The target is a pyridoxamine 5'-phosphate oxidase family protein from Rhodospirillales.

Target sequence: MAELLDLKDEIRRLMNLPKAYFGTMADRDGNKYPFVSLVVPALDGGGCPLLLLSDLSDHVKNLQGESKASLLFDGTAGRDEPLTGPRVTLLGEVSVTEAAADREAYLARHPSADLYAGFKDFRFYRFTLREALLVAGFGRIHRLGAEDLAAR

Starting nanobody, numbered sequentially: AVQLQASGGGFVQPGGSLRLSCAASGFTSSIDIMGWFRQAPGKEREFVSAIWLGDGVTYYADSVKGRFTISRDNSKNTVYLQMNSLRAEDTATYYCAAIALYDSGGAGKVYWGQGTQVTVSS

Predicted structure:
């Protein structure tokens, strides 16, 4: 119980990093490729990632064909030995959200986004977490399901 | 260093016209959107107009639709705001902004220029 709480705290700290790497499935005439892009997430009150994405982007086009996606939060920046640093990969599904609370949470974290969040081709998305893989360094690898990560 | 140079403000009568320019320089990454915001004394900064530099898609605040036209010249890294049928309510400091969207993915870096004053005297 105490170890699980420590793992959840570490995952939440990593999920508050200023950027993440967003994995989506591209389809090029029936040929499927993992696609990786850079995004700037925020967390809702329950700790679920929120995204503000343009309809003109490749990753939004990819999501129209497959809603399953991933986020990598990389806590290794600035280290001489990057693989000694912590990181977490989230697996989940992405959907549009029109909830006012989700918009408010995103803009509280990223106030400058208010300058373009109302543009007609931008929408807010919620990442519904299914699984997290935490690598804490030195063989400390932990997999948590959605039940383990449910925030109050 | 990233710089946005706004120009073209001034005094006009109601019903008059002005053309604002904003030239961008010093960028180390792609700029995806450029646009204009304004702020009157004692009020919050508000959106006026923006344009995607790639495909030319434009946006306008309702208060300026039909009167203002945003355009771009990518060879000069410059956007223009043609302001027609000006009203006293358009009096404000106008700020150019440039937005770099990482991988077209949403929240990005916003760069602000110095303001240029537009005064519409009734």
């Amino acid at each position: 119980m105490a170890e699980l709480l420590d793992l959840k705290d570490e995952i939440r700290r990593l999920m508050n990093l200023p950027k993440a790497y967003f994995g989506t499935m591209a389809d090029r005439d029936g040929n499927k490729y993992p696609f990786v892009s850079l995004v700037v997430p925020a967390l809702d009150g329950g700790g679920c990632p929120l995204l503000l994405l343009s309809d003109l982007s490749d990753h939004v086009k990819n999501l129209q064909g497959e809603s399953k996606a991933s986020l990598l939060f990389d806590g290794t920046a600035g280290r001489d030995e990057p693989l000694t640093g912590p990181r977490v990969t989230l697996l989940g599904e992405v959907s549009v959200t029109e909830a006012a609370a989700d918009r408010e949470a995103y803009l509280a974290r990223h106030p400058s986004a208010d300058l373009y969040a109302g543009f007609k081709d931008f929408r807010f998305y919620r990442f519904t977490l299914r699984e997290a893989l935490l690598v804490a360094g030195f063989g400390r690898i932990h997999r948590l399901g959605a039940e383990d990560l449910a925030a109050r | 260093a990233v710089q946005l140079q706004a120009s073209g403000g001034g005094f006009v009568q109601p019903g008059g016209s002005l053309r604002l320019s904003c030239a961008a320089s010093g960028f180390t990454s792609s700029i995806d959107i450029m646009g204009w915001f304004r702020q009157a004394p004692g009020k919050e900064r508000e959106f006026v107009s923006a344009i995607w530099l790639g495909d030319g898609v434009t946006y306008y605040a309702d208060s300026v639709k039909g009167r203002f036209t945003i355009s771009r010249d990518n060879s000069k890294n410059t956007v223009y705001l043609q302001m027609n049928s000006l009203r006293a309510e358009d009096t404000a400091t106008y700020y150019c902004a440039a937005i770099a969207l990482y991988d077209s993915g949403g929240a990005g870096k916003v760069y602000w220029g110095q303001g240029t004053q537009v005064t519409v005297s009734s």

All structures and changes in binding described here are predictions, not measurements.

## Round 1

The binder swaps are D55->G and V57->I in CDR2, with G106->A in CDR3. The starting design has no reliable placement on the target, so its contacts are unknown. Predicted binding is about unchanged, and the start remains the working design.

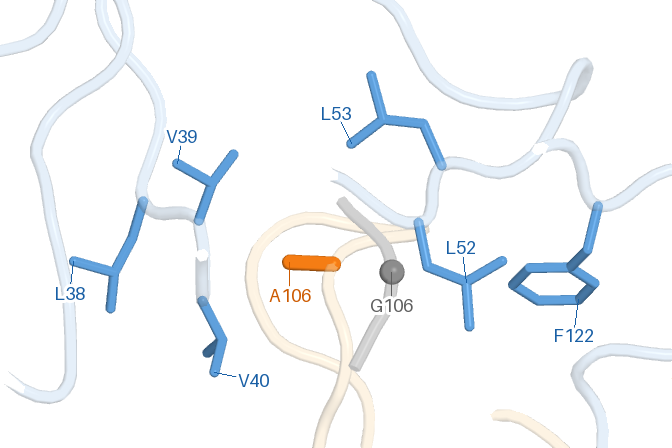
G106->A near target L38, V40 and L52, with the old side chain gray, the new one orange and target residues blue. In every panel, a dashed line is a polar contact in that particular model; the text goes by what most predictions agree on, which may be fewer bonds.

## Round 2

A50->F in CDR2 joins A107->F and G108->I in CDR3, putting bulky hydrophobic side chains in place of small ones. The variant comes out behind in the prediction. Its placement is also uncertain, leaving no contacts to explain why.

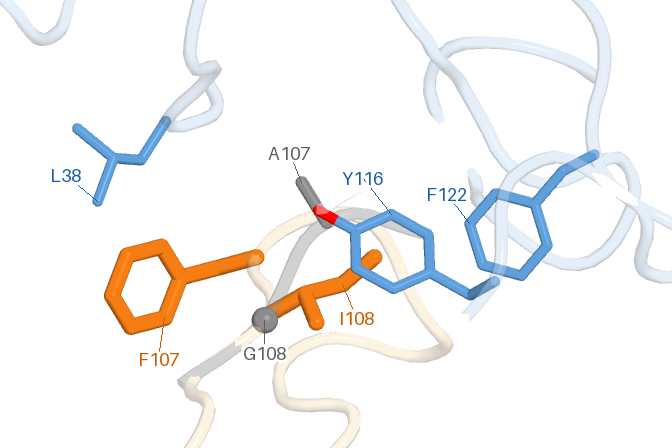
A107->F and G108->I near target L38, Y116 and F122, with the old binder overlaid on the new pose.

## Round 3

In CDR2, W52->V removes an aromatic side chain and Y59->W enlarges another. The pair is predicted to diminish binding. No dependable pose emerges, and the two effects cannot be separated.

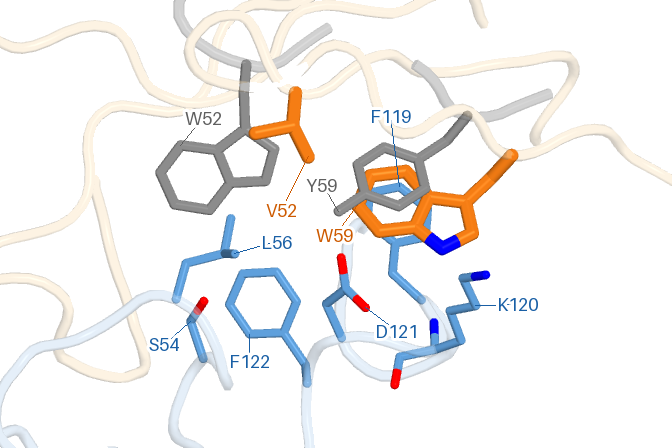
W52->V and Y59->W near target L56, F119, D121 and F122.

## Round 4

Y102->W and G105->I both add bulk to CDR3. In the prediction, this comes out behind the working design. Losing glycine may restrict the loop, but the pose is too uncertain to tell.

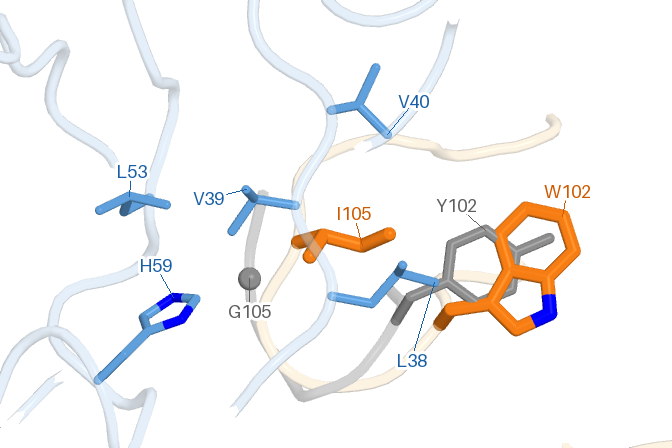
Y102->W and G105->I near target L38, V40 and H59.

## Round 5

V110->A shortens a hydrophobic side chain late in CDR3. This is predicted to diminish binding. Valine's extra carbons seem useful, though the unsettled pose does not show how.

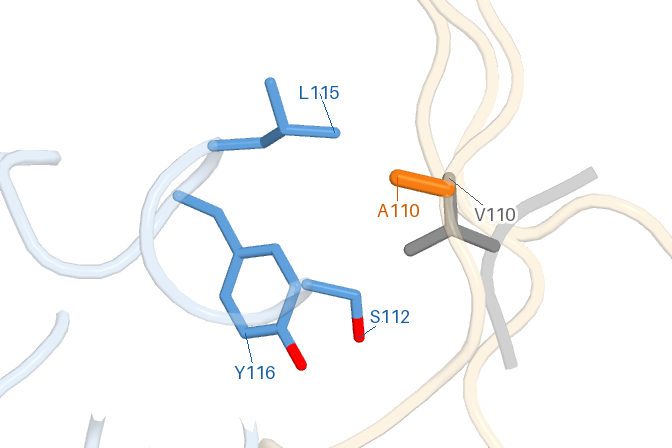
V110->A near target S112, L115 and Y116.

## Round 6

I33->L moves the branch point of a CDR1 side chain without changing its size. Leucine comes out behind in the prediction. There are no trustworthy contacts, but the result suggests that shape matters here.

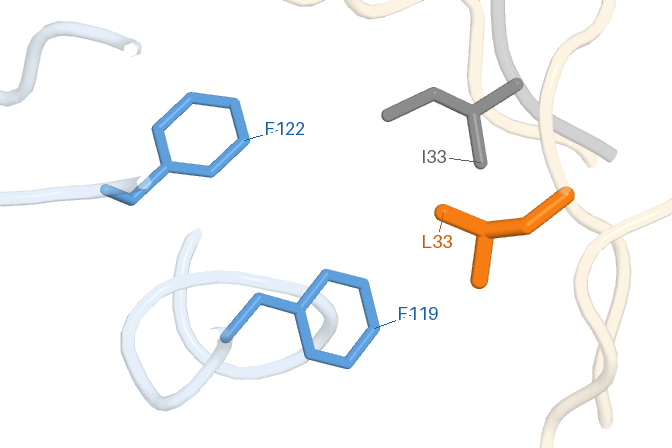
I33->L near target F119 and F122.

## Round 7

S104->R adds a positive charge to CDR3, and G106->L adds hydrophobic bulk. Together they are predicted to diminish binding. The binder still has no clear placement, so the cause stays open.

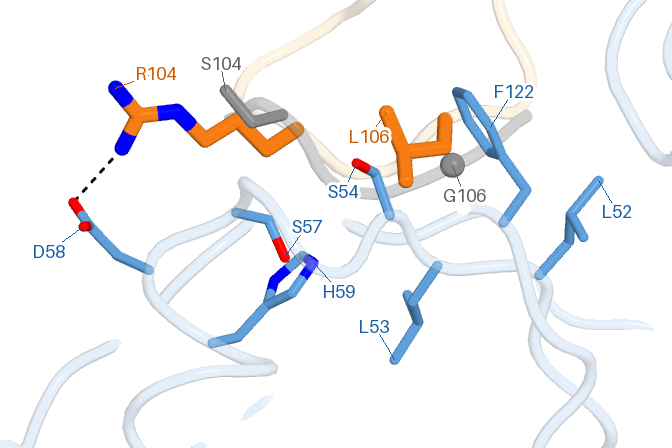
S104->R and G106->L near target L52, S54, D58 and H59.

## Round 8

D103->Y and S104->L replace small polar CDR3 residues with larger, more hydrophobic ones. The prediction comes out roughly level, again without a firm pose. The working design is still the starting sequence.

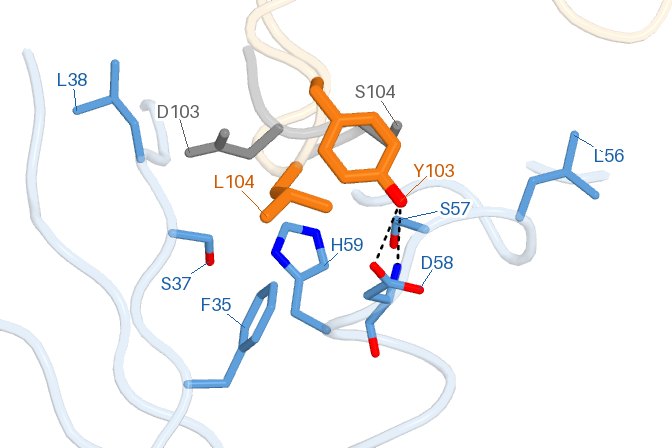
D103->Y and S104->L near target L38, S57 and H59.

## Round 9

CDR3 receives L101->P, D103->T and G105->T. The combination comes out behind in the prediction. Proline and threonine may limit the loop's shapes unhelpfully, though no reliable structure supports this.

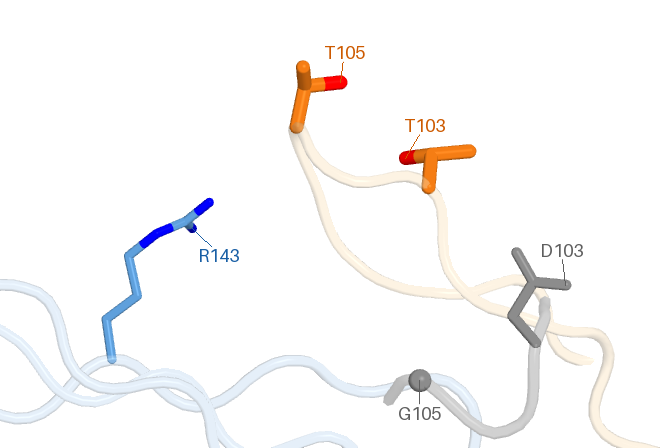
D103->T and G105->T near target R143, with the old binder overlaid on the new pose.

## Round 10

D55->P removes a charge from CDR2, and A100->L enlarges a CDR3 side chain. Neither old residue has known contacts. The pair is predicted to boost binding greatly, and the variant becomes the working design.

The binder now has a readable pose. Its P55 only grazes target L56, and its L100 makes no lasting target contact, so direct contacts do not explain the gain. Either swap might help the loops adopt a suitable shape.

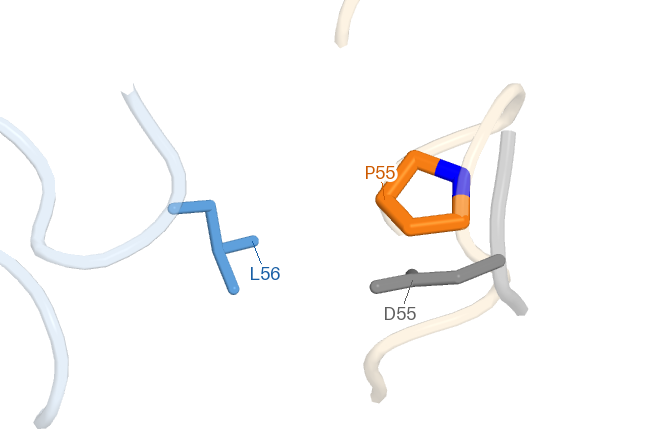
D55->P beside target L56.

## Round 11

The swaps are I33->V and S104->F. Binder I33 rests against target F119 and F122, while binder S104 brushes target L53, S54, S57 and H59. The variant comes out far behind in the prediction and is dropped.

The pose becomes uncertain again. Valine may fit the target's phenylalanines less well, consistent with the sensitivity seen in round 6, but S104->F could also contribute.

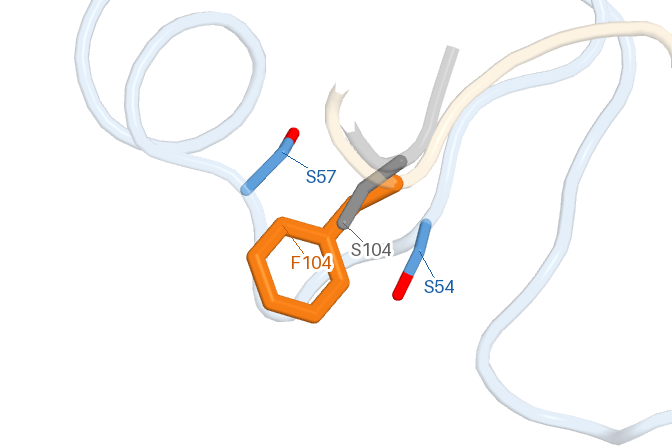
S104->F near target S54 and S57.

## Round 12

S104->Y is tried alone, replacing the serine that lightly touches target L53, S54, S57 and H59. It is predicted to boost binding and joins the working design.

Binder Y104 lies against target S54, L56 and S57, and forms a backbone-to-backbone hydrogen bond with S54. The ring probably covers surface that serine cannot reach, and its hydroxyl may suit this partly polar patch. Arginine, leucine and phenylalanine appear here only alongside other swaps, so they offer no clean comparison.

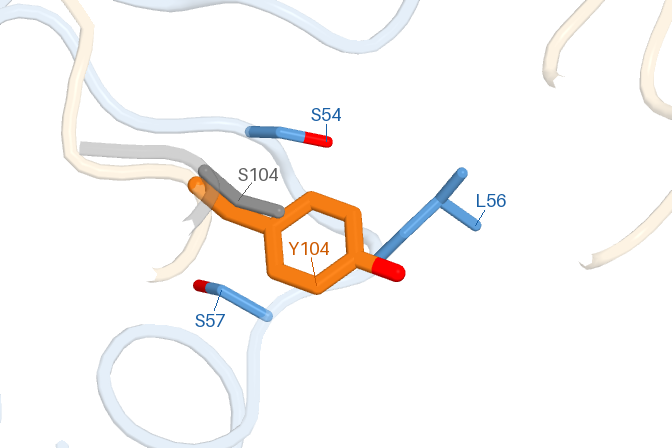
S104->Y with target S54, L56 and S57.

## Round 13

L101->K comes with G105->N. Binder L101 sits against target Y116 and F122, and binder G105 skims target L38, V39, V40, L52, L53 and H59. The swaps are predicted to diminish binding sharply, and neither is kept.

No reliable pose remains. Lysine may bring a charge into a hydrophobic contact, and asparagine may crowd a space that glycine fits. Both positions also change in earlier variants that fall behind, though never alone.

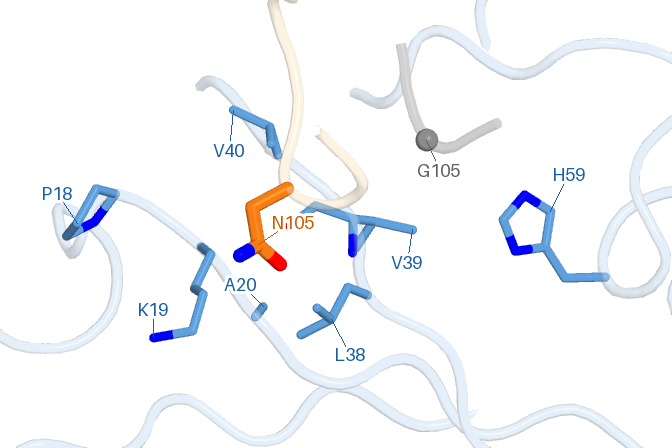
G105->N near target L38, V39, V40 and H59, with the variant overlaid on the earlier pose.

## Round 14

CDR3 takes Y102->I, A107->P and G108->L. Binder Y102 leans on target V40. Binder A107 contacts target V40, Y106 and H110, with a backbone hydrogen bond to that tyrosine, and the backbone of binder G108 bonds to target S112 and Y116. The variant comes out far ahead in the prediction and becomes the working design.

Binder I102 now meets target L38 as well as V40, and binder P107 nestles against target H110, A113 and Y116. Binder L108 has no persistent contact, and binder G106 loses its backbone hydrogen bonds to target L52 and Y116. In exchange, binder G105 bonds through its backbone to target Y116, while binder D103 gains packing against target L38 and a backbone bond to target H59.

The loop appears to reseat itself, perhaps stiffened by proline and better matched to the hydrophobic strand by isoleucine. No single swap can take the credit.

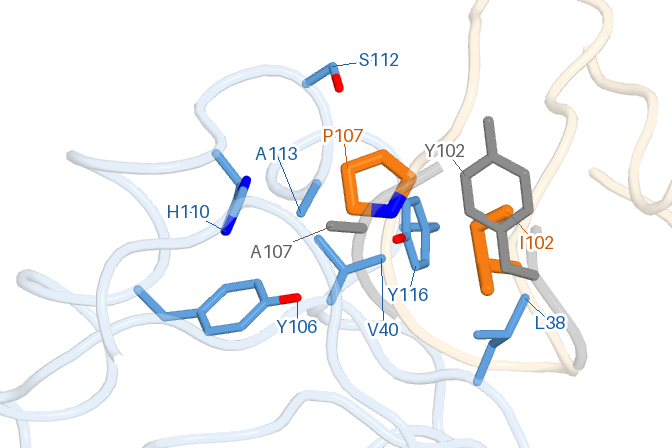
Y102->I and A107->P with target L38, V40, H110, A113 and Y116.

## Round 15

V57->Y is paired with D103->T. Binder V57 contacts target L56. Binder D103 lies against target L38 and hydrogen-bonds to its backbone, while its own backbone bonds to target H59. In the prediction this variant comes out far behind, and the working design stands.

Binder Y57 still meets target L56, but binder T103 only brushes target S57 and H59. Binder Y104 gains packing against target S54. However, binder T58 and G105 lose backbone bonds to target K120 and Y116 respectively, and binder Y59 no longer rests on K120. Losing an aspartate anchor is a plausible cause, though the bulkier Y57 could also shift CDR2.

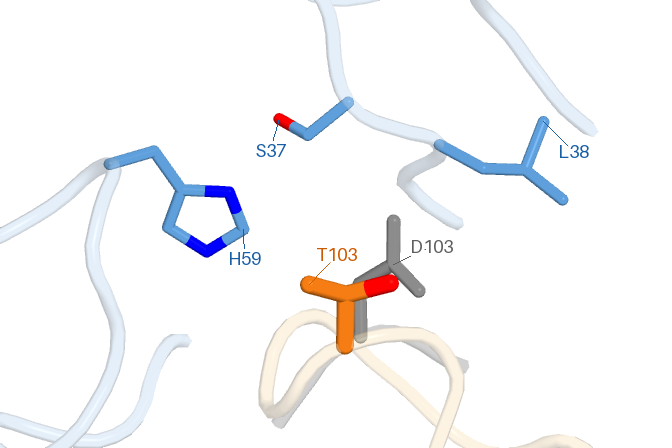
D103->T near target S37, L38 and H59.

## Round 16

Y59->K and L101->R each add a positive charge. Binder Y59 lies along target F119, K120 and D121, hydrogen-bonding to the aspartate, and binder L101 contacts target Y116 and F122. The pair is predicted to diminish binding greatly and is set aside.

The binder loses its defined placement. Both positions probably need to cover aromatic target surface, which charged side chains do poorly, even with target D121 nearby. Their separate effects are unknown.

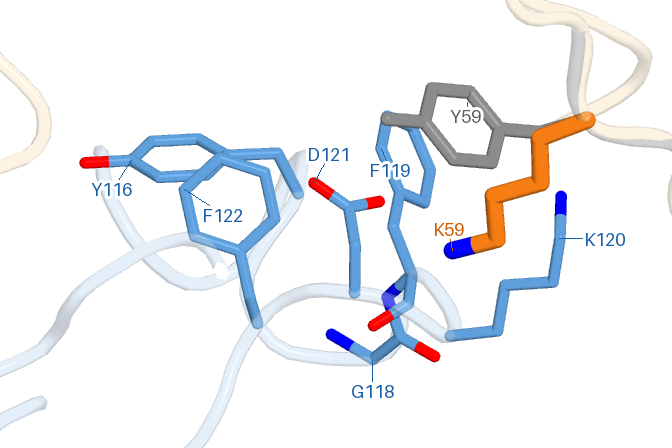
Y59->K near target F119, K120 and D121, with the variant overlaid on the earlier pose.

## Round 17

I102->V trims the side chain touching target L38 and V40. D103->K reverses the charge of the residue bonded to target L38 and H59. The result comes out far behind in the prediction, and neither swap is kept.

Binder V102 retains only target L38, and binder K103 has no stable contact. Binder L108 now reaches target S112 and Y116, but hydrogen bonds from binder W52, T58 and Y104 to target D121, K120 and S54, respectively, disappear. As in round 15, a looser hold near target L38 may disturb the wider interface.

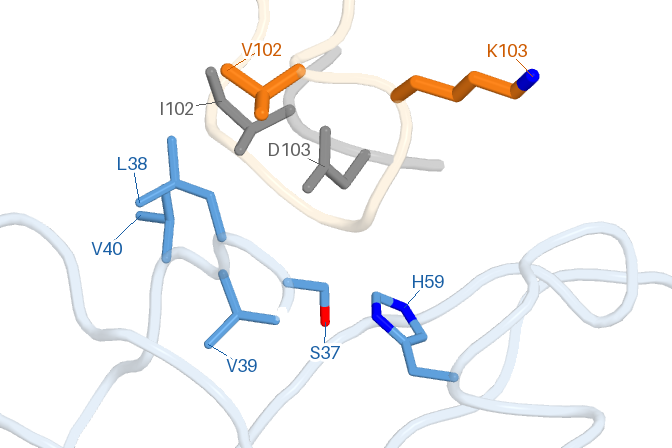
I102->V and D103->K near target L38, V40 and H59.

## The resulting design

The best design overall is that of round 14, which comes out far ahead of the start in the prediction and has a confidently modelled interface. It carries D55->P, A100->L, Y102->I, S104->Y, A107->P and G108->L.

Final sequence: AVQLQASGGGFVQPGGSLRLSCAASGFTSSIDIMGWFRQAPGKEREFVSAIWLGPGVTYYADSVKGRFTISRDNSKNTVYLQMNSLRAEDTATYYCAAILLIDYGGPLKVYWGQGTQVTVSS

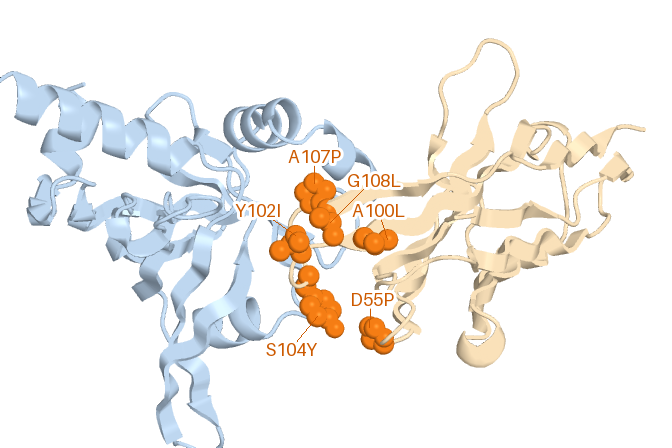
The whole final complex, with the target pale blue, the binder pale orange and side chains that differ from the start as orange spheres.

## What the target wants

The predictions favor hydrophobic and aromatic cover for target L115, Y116, F119 and F122. Binder I33, W52, Y59, I99, L101 and V110 supply it, helped by A50 and framework residues F37, F47 and W112. Single swaps in the starting design favor isoleucine over leucine at 33 and valine over alanine at 110. Binder W52 and Y59 also hydrogen-bond to target D121, so rings bearing a polar group seem to suit those positions.

Along CDR3, the favored pattern is isoleucine at 102 against target L38 and V40, aspartate at 103 bonded to the backbone of target L38, and tyrosine at 104 beside target S54, L56 and S57. Glycine at 105 and proline at 107 complete the fit around target Y116. Binder P55, L100 and L108 touch little or nothing on the target, so any benefit from them is probably indirect.

The predictions argue against positive charges at binder positions 59, 101 and 103, against replacing D103 once it is anchored, and against adding a side chain at 105. These warnings all come from combined swaps, so each is an inference about its position.